The binder covers a patch on a bacterial protein annotated as the cytotoxic translational repressor of a toxin-antitoxin stability system. The patch is made of two helical stretches and a neighbouring strand and loop. Leucines and other nonpolar residues line its middle, and a row of arginine and lysine side chains runs along one side.

Target sequence: MTARVLLDLNLPAFQDDLLALEVTQIRLILKTLRKVRALDWAAVYRDPGLKWEQIKGEPGLFTIRLSRACRALVVREGDAMRFVAVHADHDQTYGRK

The starting design is a 65-residue minibinder: MPVARSEEEAREVMRLFVELAREARGTRESYVYLIRRFIERPVKGDFERVYEEALRELAEVFRRR

Co-folded model of the target and the binder:
């Protein structure tokens, strides 16, 4: 019934973001992506750890939690989850800002 | 910027990249870009065998798709 997620990791800006992270975070993110590609879309929407949320005021743009410290910006194109960006969450970074 | 701390860590990350390539949308060139950038940044030469193994497996993945 609900389509299986097809990952799209091909945008160069996303890849540059990913490779700017610490290796420990890269590994955690890749393991989460392995989980996500095994889900259908309904499962993604309801997974409390992934925190799938629409960005306020931006139809079609969503955030997904890939690790405790990192969230990604994604769009859905048909059955594809297309990764636009990924960043460490500044609100979880201690005290400097 | 990202630095693998050991050959074992580099191999694990490369294995994950190749694994994702099997069923993800995309091209071989896109995944070669990821693997190349990951290995080349901090420890080029120290993990050359890991890199070449990953590229060989990646080529096989795309040949069978």
């Amino acid at each position: 019934m609900t389509a299986r997620v097809l990952l799209d990791l091909n945008l160069p800006a996303f890849q540059d973001d990913l490779l700017a992270l610490e290796v420990t975070q890269i590994r955690l993110i890749l393991k989460t992506l392995r989980k996500v590609r095994a889900l259908d879309w309904a499962a993604v929407y309801r997974d409390p750890g992934l925190k799938w949320e629409q960005i306020k005021g931006e139809p079609g743009l969503f955030t997904i939690r890939l690790s405790r410290a990192c969230r990604a910006l994604v769009v859905r194109e048909g059955d594809a989850m297309r990764f636009v960006a990924v960043h460490a969450d500044h609100d979880q970074t201690y005290g400097r800002k | 910027m990202p630095v693998a701390r050991s050959e074992e860590e580099a191999r694990e990350v490369m294995r994950l990249f190749v694994e994702l390539a099997r069923e993800a949308r995309g091209t071989r060139e896109s995944y070669v870009y990821l693997i190349r950038r990951f290995i080349e940044r901090p420890v080029k030469g120290d993990f050359e065998r890991v890199y070449e193994e990953a590229l060989r497996e990646l080529a096989e993945v795309f040949r069978r798709r």

Its first helix lies along the target's Arg27, Leu30 and Arg34, its second covers the target's Gln15 and Leu19, and the loop between them meets the target's strand around Leu7. All structures and effects on binding described here come from computational prediction, not from laboratory measurement. Each candidate makes one or more changes to the baseline, the best binder so far, and is compared with it.

The first candidate puts asparagine in place of Val3 and is expected to leave affinity about the same. This residue sits in the binder's N-terminal loop and only grazes the target's Val23, whether it is nonpolar or polar. So light a contact probably contributes little, and the baseline keeps its valine.

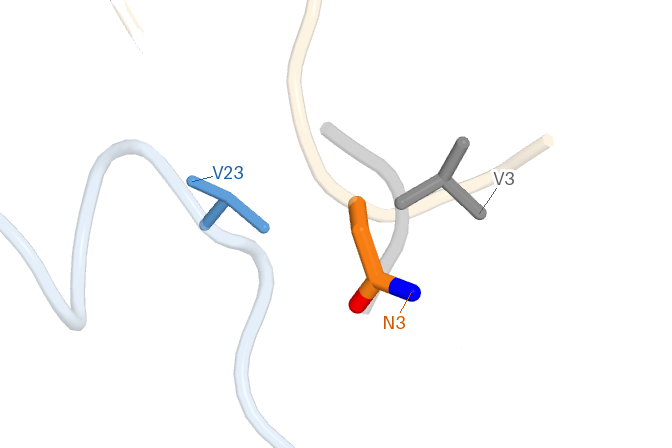
Asparagine in place of the binder's Val3 near the target's Val23, with the old side chain in gray, the new one in orange and target residues in blue. Each close-up shows one of several predicted models, with close polar atoms joined by dashes; the text follows the consensus of the predictions, so the two can differ.

Isoleucine in place of Val13, arginine in place of Ser30 and tyrosine in place of Pro42 are together expected to enhance affinity. On the binder's first helix, Ile13 rests against the target's Arg27 as valine did. On the second, Arg30 gives up serine's hydrogen bond to the target's Asn10 but still packs there, keeps a hydrogen bond to Gln15 and reaches Pro12. Pro42 had no lasting contact, whereas Tyr42 packs against the target's Leu19, Val23 and Ile26 and hydrogen-bonds to the backbone of Leu19 and Leu21. A ring tipped with a hydroxyl suits a nonpolar patch bordered by exposed backbone, though no single change can be given the credit. All three enter the baseline.

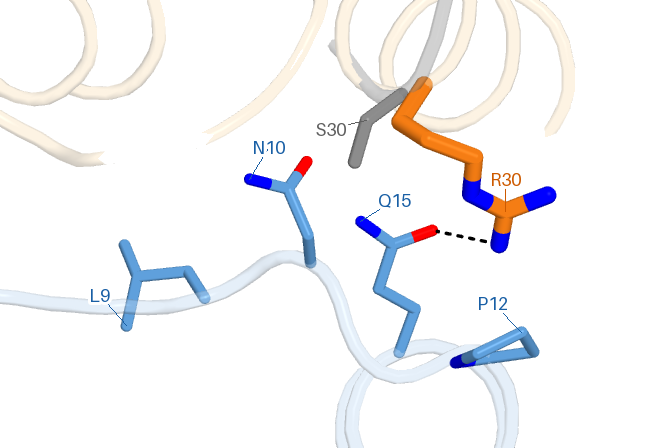
Arginine in place of the binder's Ser30, with the target's Leu9, Asn10, Pro12 and Gln15.

With tryptophan in place of Ile13, aspartate in place of Glu19 and threonine in place of Leu34, the next candidate is expected to reduce affinity sharply. It has no reliably predicted placement on the target, so only the old contacts offer clues. Tryptophan may be too bulky beside the target's Arg27, aspartate may be too short for Glu19's salt bridge to Arg34, and threonine offers less nonpolar surface to Gln15 and Leu19. Any of these could be responsible, and none is kept.

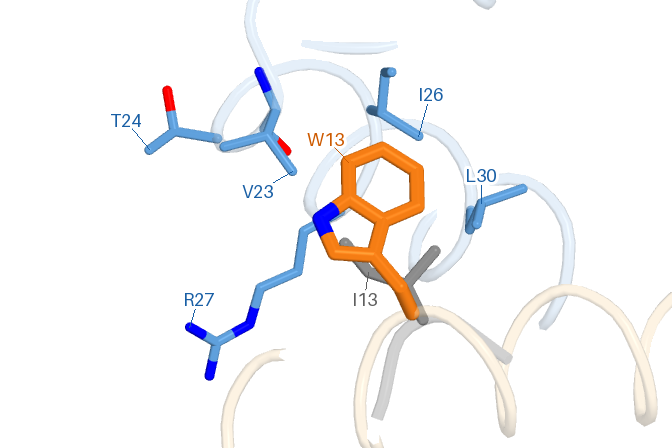
Tryptophan in place of the binder's Ile13, overlaid on the earlier design's pose, with the target's Val23, Thr24, Ile26, Arg27 and Leu30.

Valine in place of Ala4, in the N-terminal loop, is expected to enhance affinity. Both side chains merely brush the target's Val23, and the binder's Glu9 stops packing against that residue. The contacts do not account for the gain, but Val4 joins the baseline.

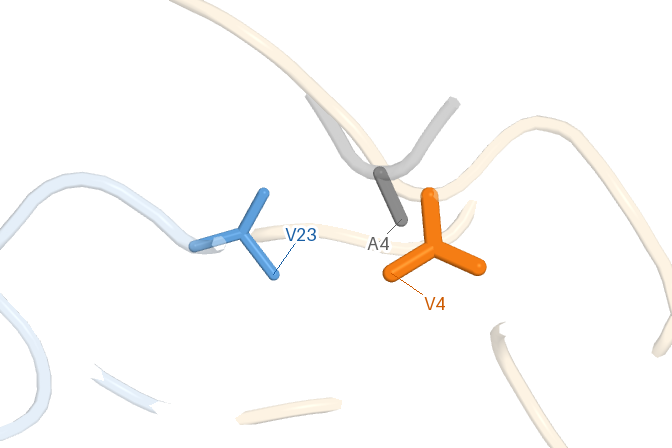
Valine in place of the binder's Ala4, near the target's Val23.

Glycine in place of Leu16 is expected to reduce affinity. From the first helix, the leucine lies against the target's Leu30, Lys31 and Arg34, whose long side chains offer nonpolar surface even where their tips are charged. Glycine keeps only a faint touch on Leu30, and the salt bridge from the binder's Glu12 to the target's Lys31 disappears too. Lost packing is the likely cause, perhaps compounded by glycine's tendency to loosen helices. Leu16 stays.

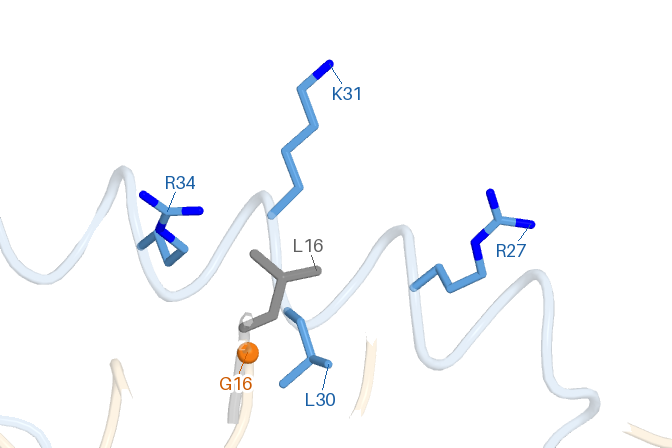
Glycine in place of the binder's Leu16, facing the target's Arg27, Leu30, Lys31 and Arg34.

A candidate with proline in place of Arg25, in the connecting loop, is expected to enhance affinity. Proline preserves the packing on the target's Leu6 and Asp8 and the backbone hydrogen bond to Asn10. It gives up salt bridges to Asp8 and Glu77 and a backbone pairing with Leu7, but also removes a positive charge from beside the target's Arg82. Elsewhere, the binder's Arg22 and Tyr33 gain hydrogen bonds to the target's Arg37 and Asp16, while its Leu20, Ala24 and Arg37 each lose a contact. A stiffer loop and less repulsion may outweigh the losses. Pro25 is carried forward.

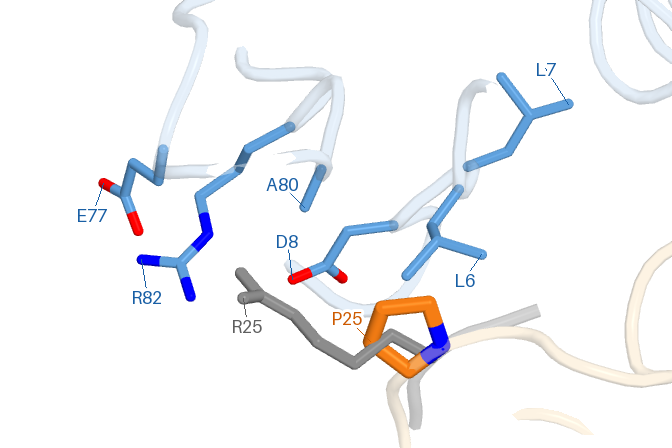
Proline in place of the binder's Arg25, with the target's Leu6, Leu7, Asp8, Glu77, Ala80 and Arg82.

Next, glutamine in place of the binder's Arg37 is expected to enhance affinity. Either residue packs on the target's Leu19 from the second helix, so that contact needs no charge. The binder's Arg30 loses a hydrogen bond to the backbone of the target's Asn10, and its Phe38 comes off Leu19. These shifts do not explain the improvement, although shedding a positive charge might help against so basic a surface. The baseline now includes Gln37.

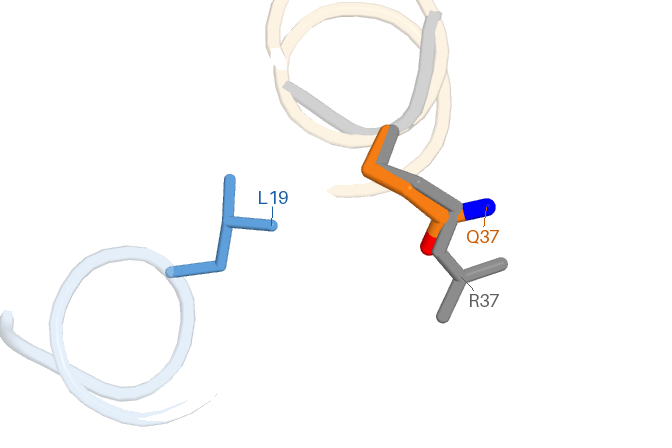
Glutamine in place of the binder's Arg37, against the target's Leu19.

Removing a single hydroxyl, with phenylalanine in place of Tyr31, is expected to reduce affinity. This second-helix tyrosine only skims the target's Leu7, Leu9 and Asn10, and phenylalanine skims Asn10 alone. The clearer losses are nearby: the binder's Arg30 and Tyr33 stop packing on the target's Gln15, and Tyr33 loses its hydrogen bond to Asp16. The hydroxyl may help seat the helix indirectly, and Tyr31 is retained.

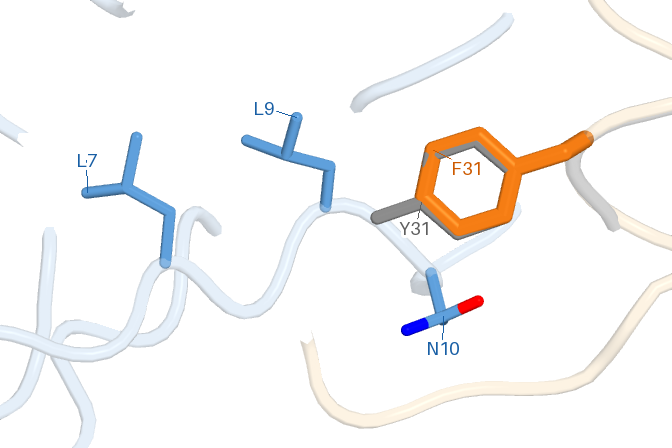
Phenylalanine in place of the binder's Tyr31, near the target's Leu7, Leu9 and Asn10.

Another candidate combines methionine in place of Glu9, lysine in place of Phe17 and phenylalanine in place of Leu34, and is expected to reduce affinity greatly. The prediction gives no dependable bound arrangement. Methionine cannot form Glu9's salt bridge to the target's Arg27, lysine brings a charge to where Phe17 meets the target's Leu30, and phenylalanine may crowd Gln15 and Leu19. The three effects cannot be separated, and the baseline stands.

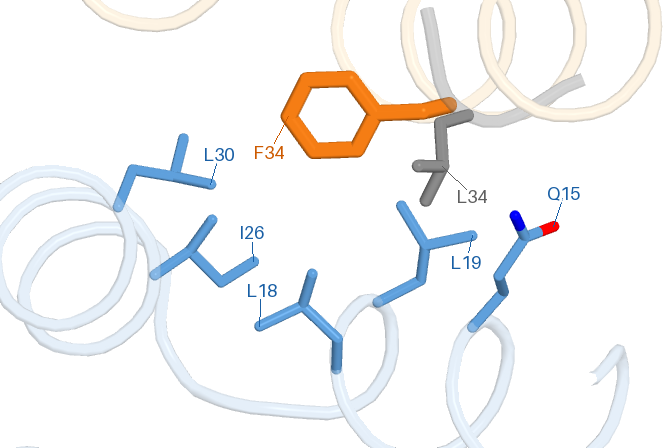
Phenylalanine in place of the binder's Leu34, overlaid on the earlier design's pose, with the target's Gln15, Leu18, Leu19, Ile26 and Leu30.

For alanine in place of Pro2, essentially no change in affinity is expected. Either residue makes only glancing contact with the target's Val23 from the binder's N-terminal loop, which suggests that proline's rigidity matters little here. The change is not adopted.

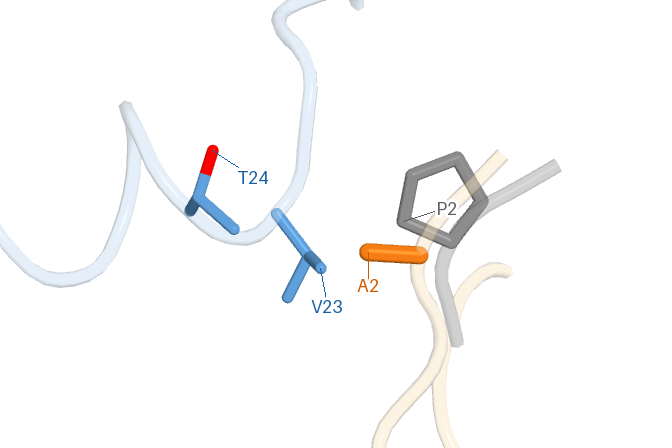
Alanine in place of the binder's Pro2, near the target's Val23 and Thr24.

Proline in place of Thr27, in the connecting loop, is expected to reduce affinity by a wide margin. The threonine's backbone hydrogen-bonds to the target's Asn10, while proline, which has no backbone amide hydrogen to donate, scarcely reaches it. The binder's Arg22 also loses its hydrogen bond to the target's Arg37, and its Tyr33 comes off Gln15. New contacts from the binder's Glu23 to the target's Arg37 and from Pro25 to Leu7 apparently do not compensate. Thr27 remains.

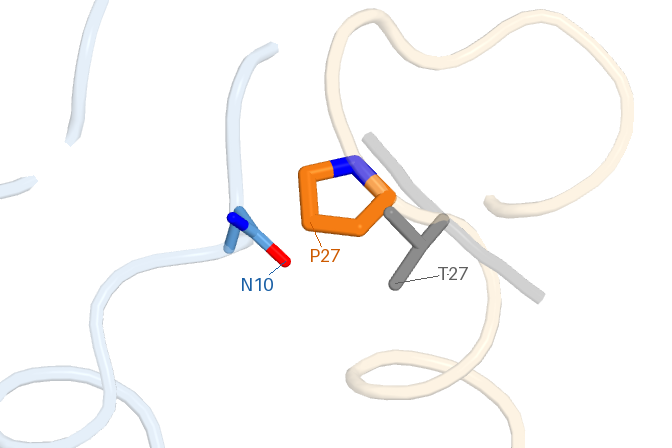
Proline in place of the binder's Thr27, beside the target's Asn10.

Tyrosine in place of Phe47 is expected to have little effect on affinity. Neither ring makes lasting contact with the target from this binder loop, so the added hydroxyl has no evident partner there. The baseline is unchanged.

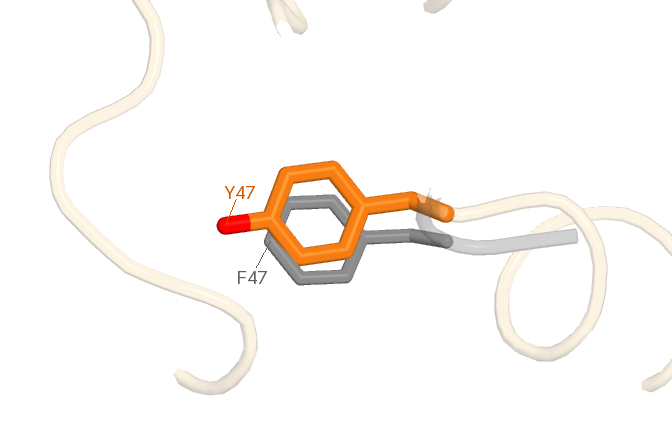
Tyrosine in place of the binder's Phe47, with no target residue close enough to be drawn.

Taken together, leucine in place of Phe17, glutamine in place of Glu19 and isoleucine in place of Thr27 are expected to reduce affinity severely. No trustworthy complex is predicted. In the baseline these positions meet the target's Leu30, Arg34 and Asn10, respectively. Leucine offers a smaller packing surface, glutamine lacks the charge for a salt bridge, and isoleucine might disturb the loop. Their shares of the loss are unknown, and all are discarded.

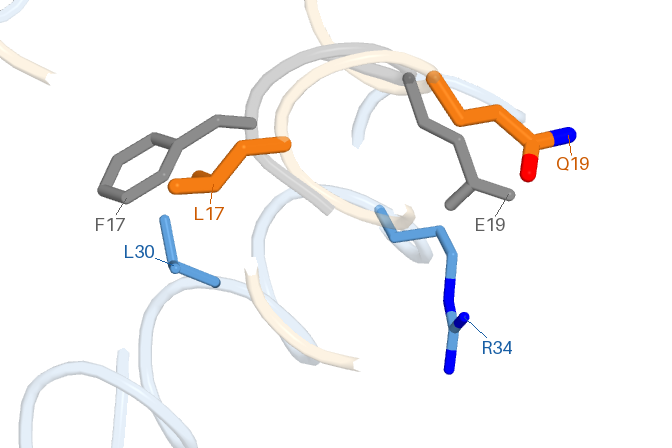
Glutamine in place of the binder's Glu19 and leucine in place of its Phe17, overlaid on the earlier design's pose, with the target's Leu30 and Arg34.

Arginine in place of Glu19, on its own, is expected to reduce affinity steeply. The glutamate forms a salt bridge with the target's Arg34, whereas the arginine candidate has no convincing bound position. Reversing the charge probably turns attraction into repulsion from the target's Arg34 and nearby Arg37. A need for a long acidic side chain would also fit the candidates carrying aspartate or glutamine here, though those had other changes. Glu19 is kept.

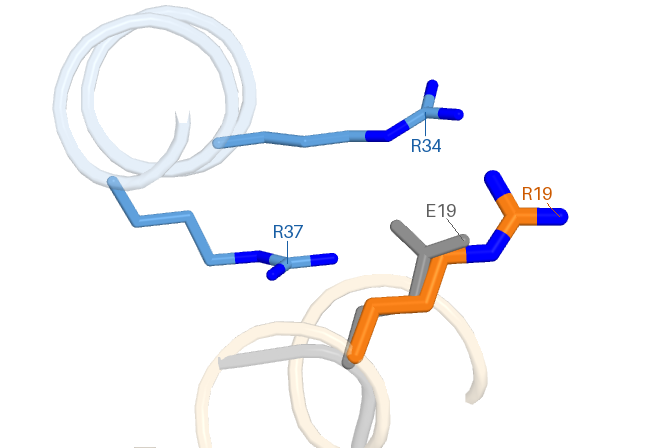
Arginine in place of the binder's Glu19, with the target's Arg34 and Arg37.

Arginine in place of Glu23 is expected to leave affinity roughly as it is. In the baseline, this loop glutamate has only slight contact with the target's Leu6 and Arg37. Arginine packs on the target's Arg4 and Leu6 and hydrogen-bonds to the backbone of Arg37, but brings its charge close to both arginines. The gains and the repulsion may cancel, and Glu23 stays.

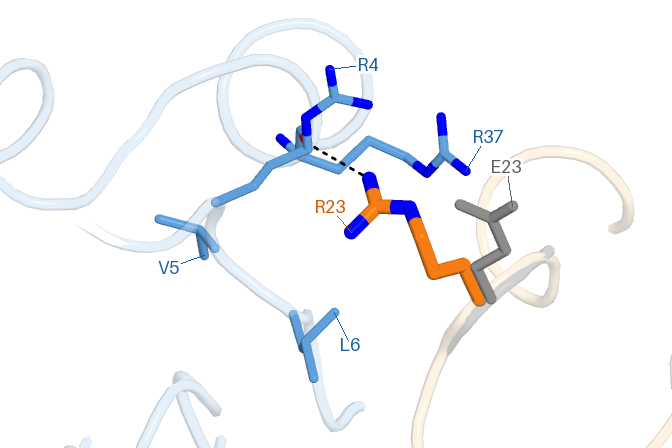
Arginine in place of the binder's Glu23, with the target's Arg4, Val5, Leu6 and Arg37.

Serine in place of Ala24, phenylalanine in place of Tyr31 and phenylalanine in place of Tyr51 are jointly expected to reduce affinity substantially. In the connecting loop, Ser24 adds a hydrogen bond to the backbone of the target's Leu7. Phe31 remains in light contact with Leu9 and Asn10, and position 51, on the binder's third helix, has no steady contact either way. The binder's Leu16 gains packing on the target's Lys31, but its Arg22 loses a hydrogen bond to Arg37, and its Arg30 and Tyr33 each lose a contact with Gln15. Phe31 alone carried a smaller predicted penalty, so the other changes probably add to it. None is retained.

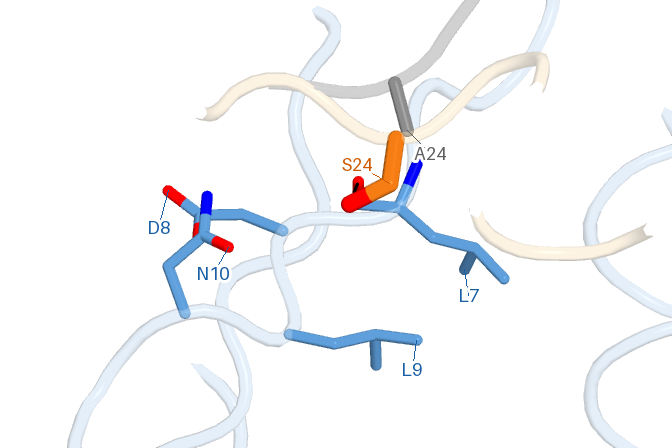
Serine in place of the binder's Ala24, with the target's Leu7, Asp8, Leu9 and Asn10.

The best design overall carries Val4, Ile13, Pro25, Arg30, Gln37 and Tyr42. It is expected to have much greater affinity than the starting design, and its interface is predicted with confidence.

Final sequence: MPVVRSEEEAREIMRLFVELAREAPGTRERYVYLIRQFIERYVKGDFERVYEEALRELAEVFRRR

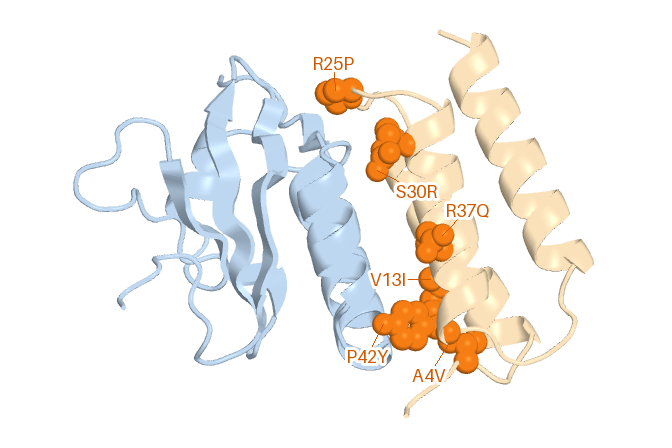
The whole final complex, with the target in pale blue, the binder in pale orange and side chains that differ from the start as orange spheres.

Against this target, the predictions favor a first helix that pairs acidic side chains with nonpolar ones. The binder's Glu9, Glu12 and Glu19 meet the target's Arg27, Lys31 and Arg34, while its Leu16, Phe17 and Leu20 cover Leu30. Positions 16 and 19 have the most direct support from single changes. On the second helix, the favored design uses Arg30 and Tyr33 for packing and hydrogen bonds around the target's Gln15, Leu34 and a neutral Gln37 against Leu19, and Phe38 and Tyr42 over Val23 and Ile26. Arg41 and Tyr42 also hydrogen-bond to the target's backbone.

In the connecting loop, the predictions favor proline at position 25 and a backbone at position 27 that can hydrogen-bond to the target's Asn10. They also favor valine at position 4, for no clear reason, and tolerate the changes tried at positions 2, 3, 23 and 47. They argue against a positive charge at binder position 19, glycine at 16, proline at 27 and removing the hydroxyl of Tyr31.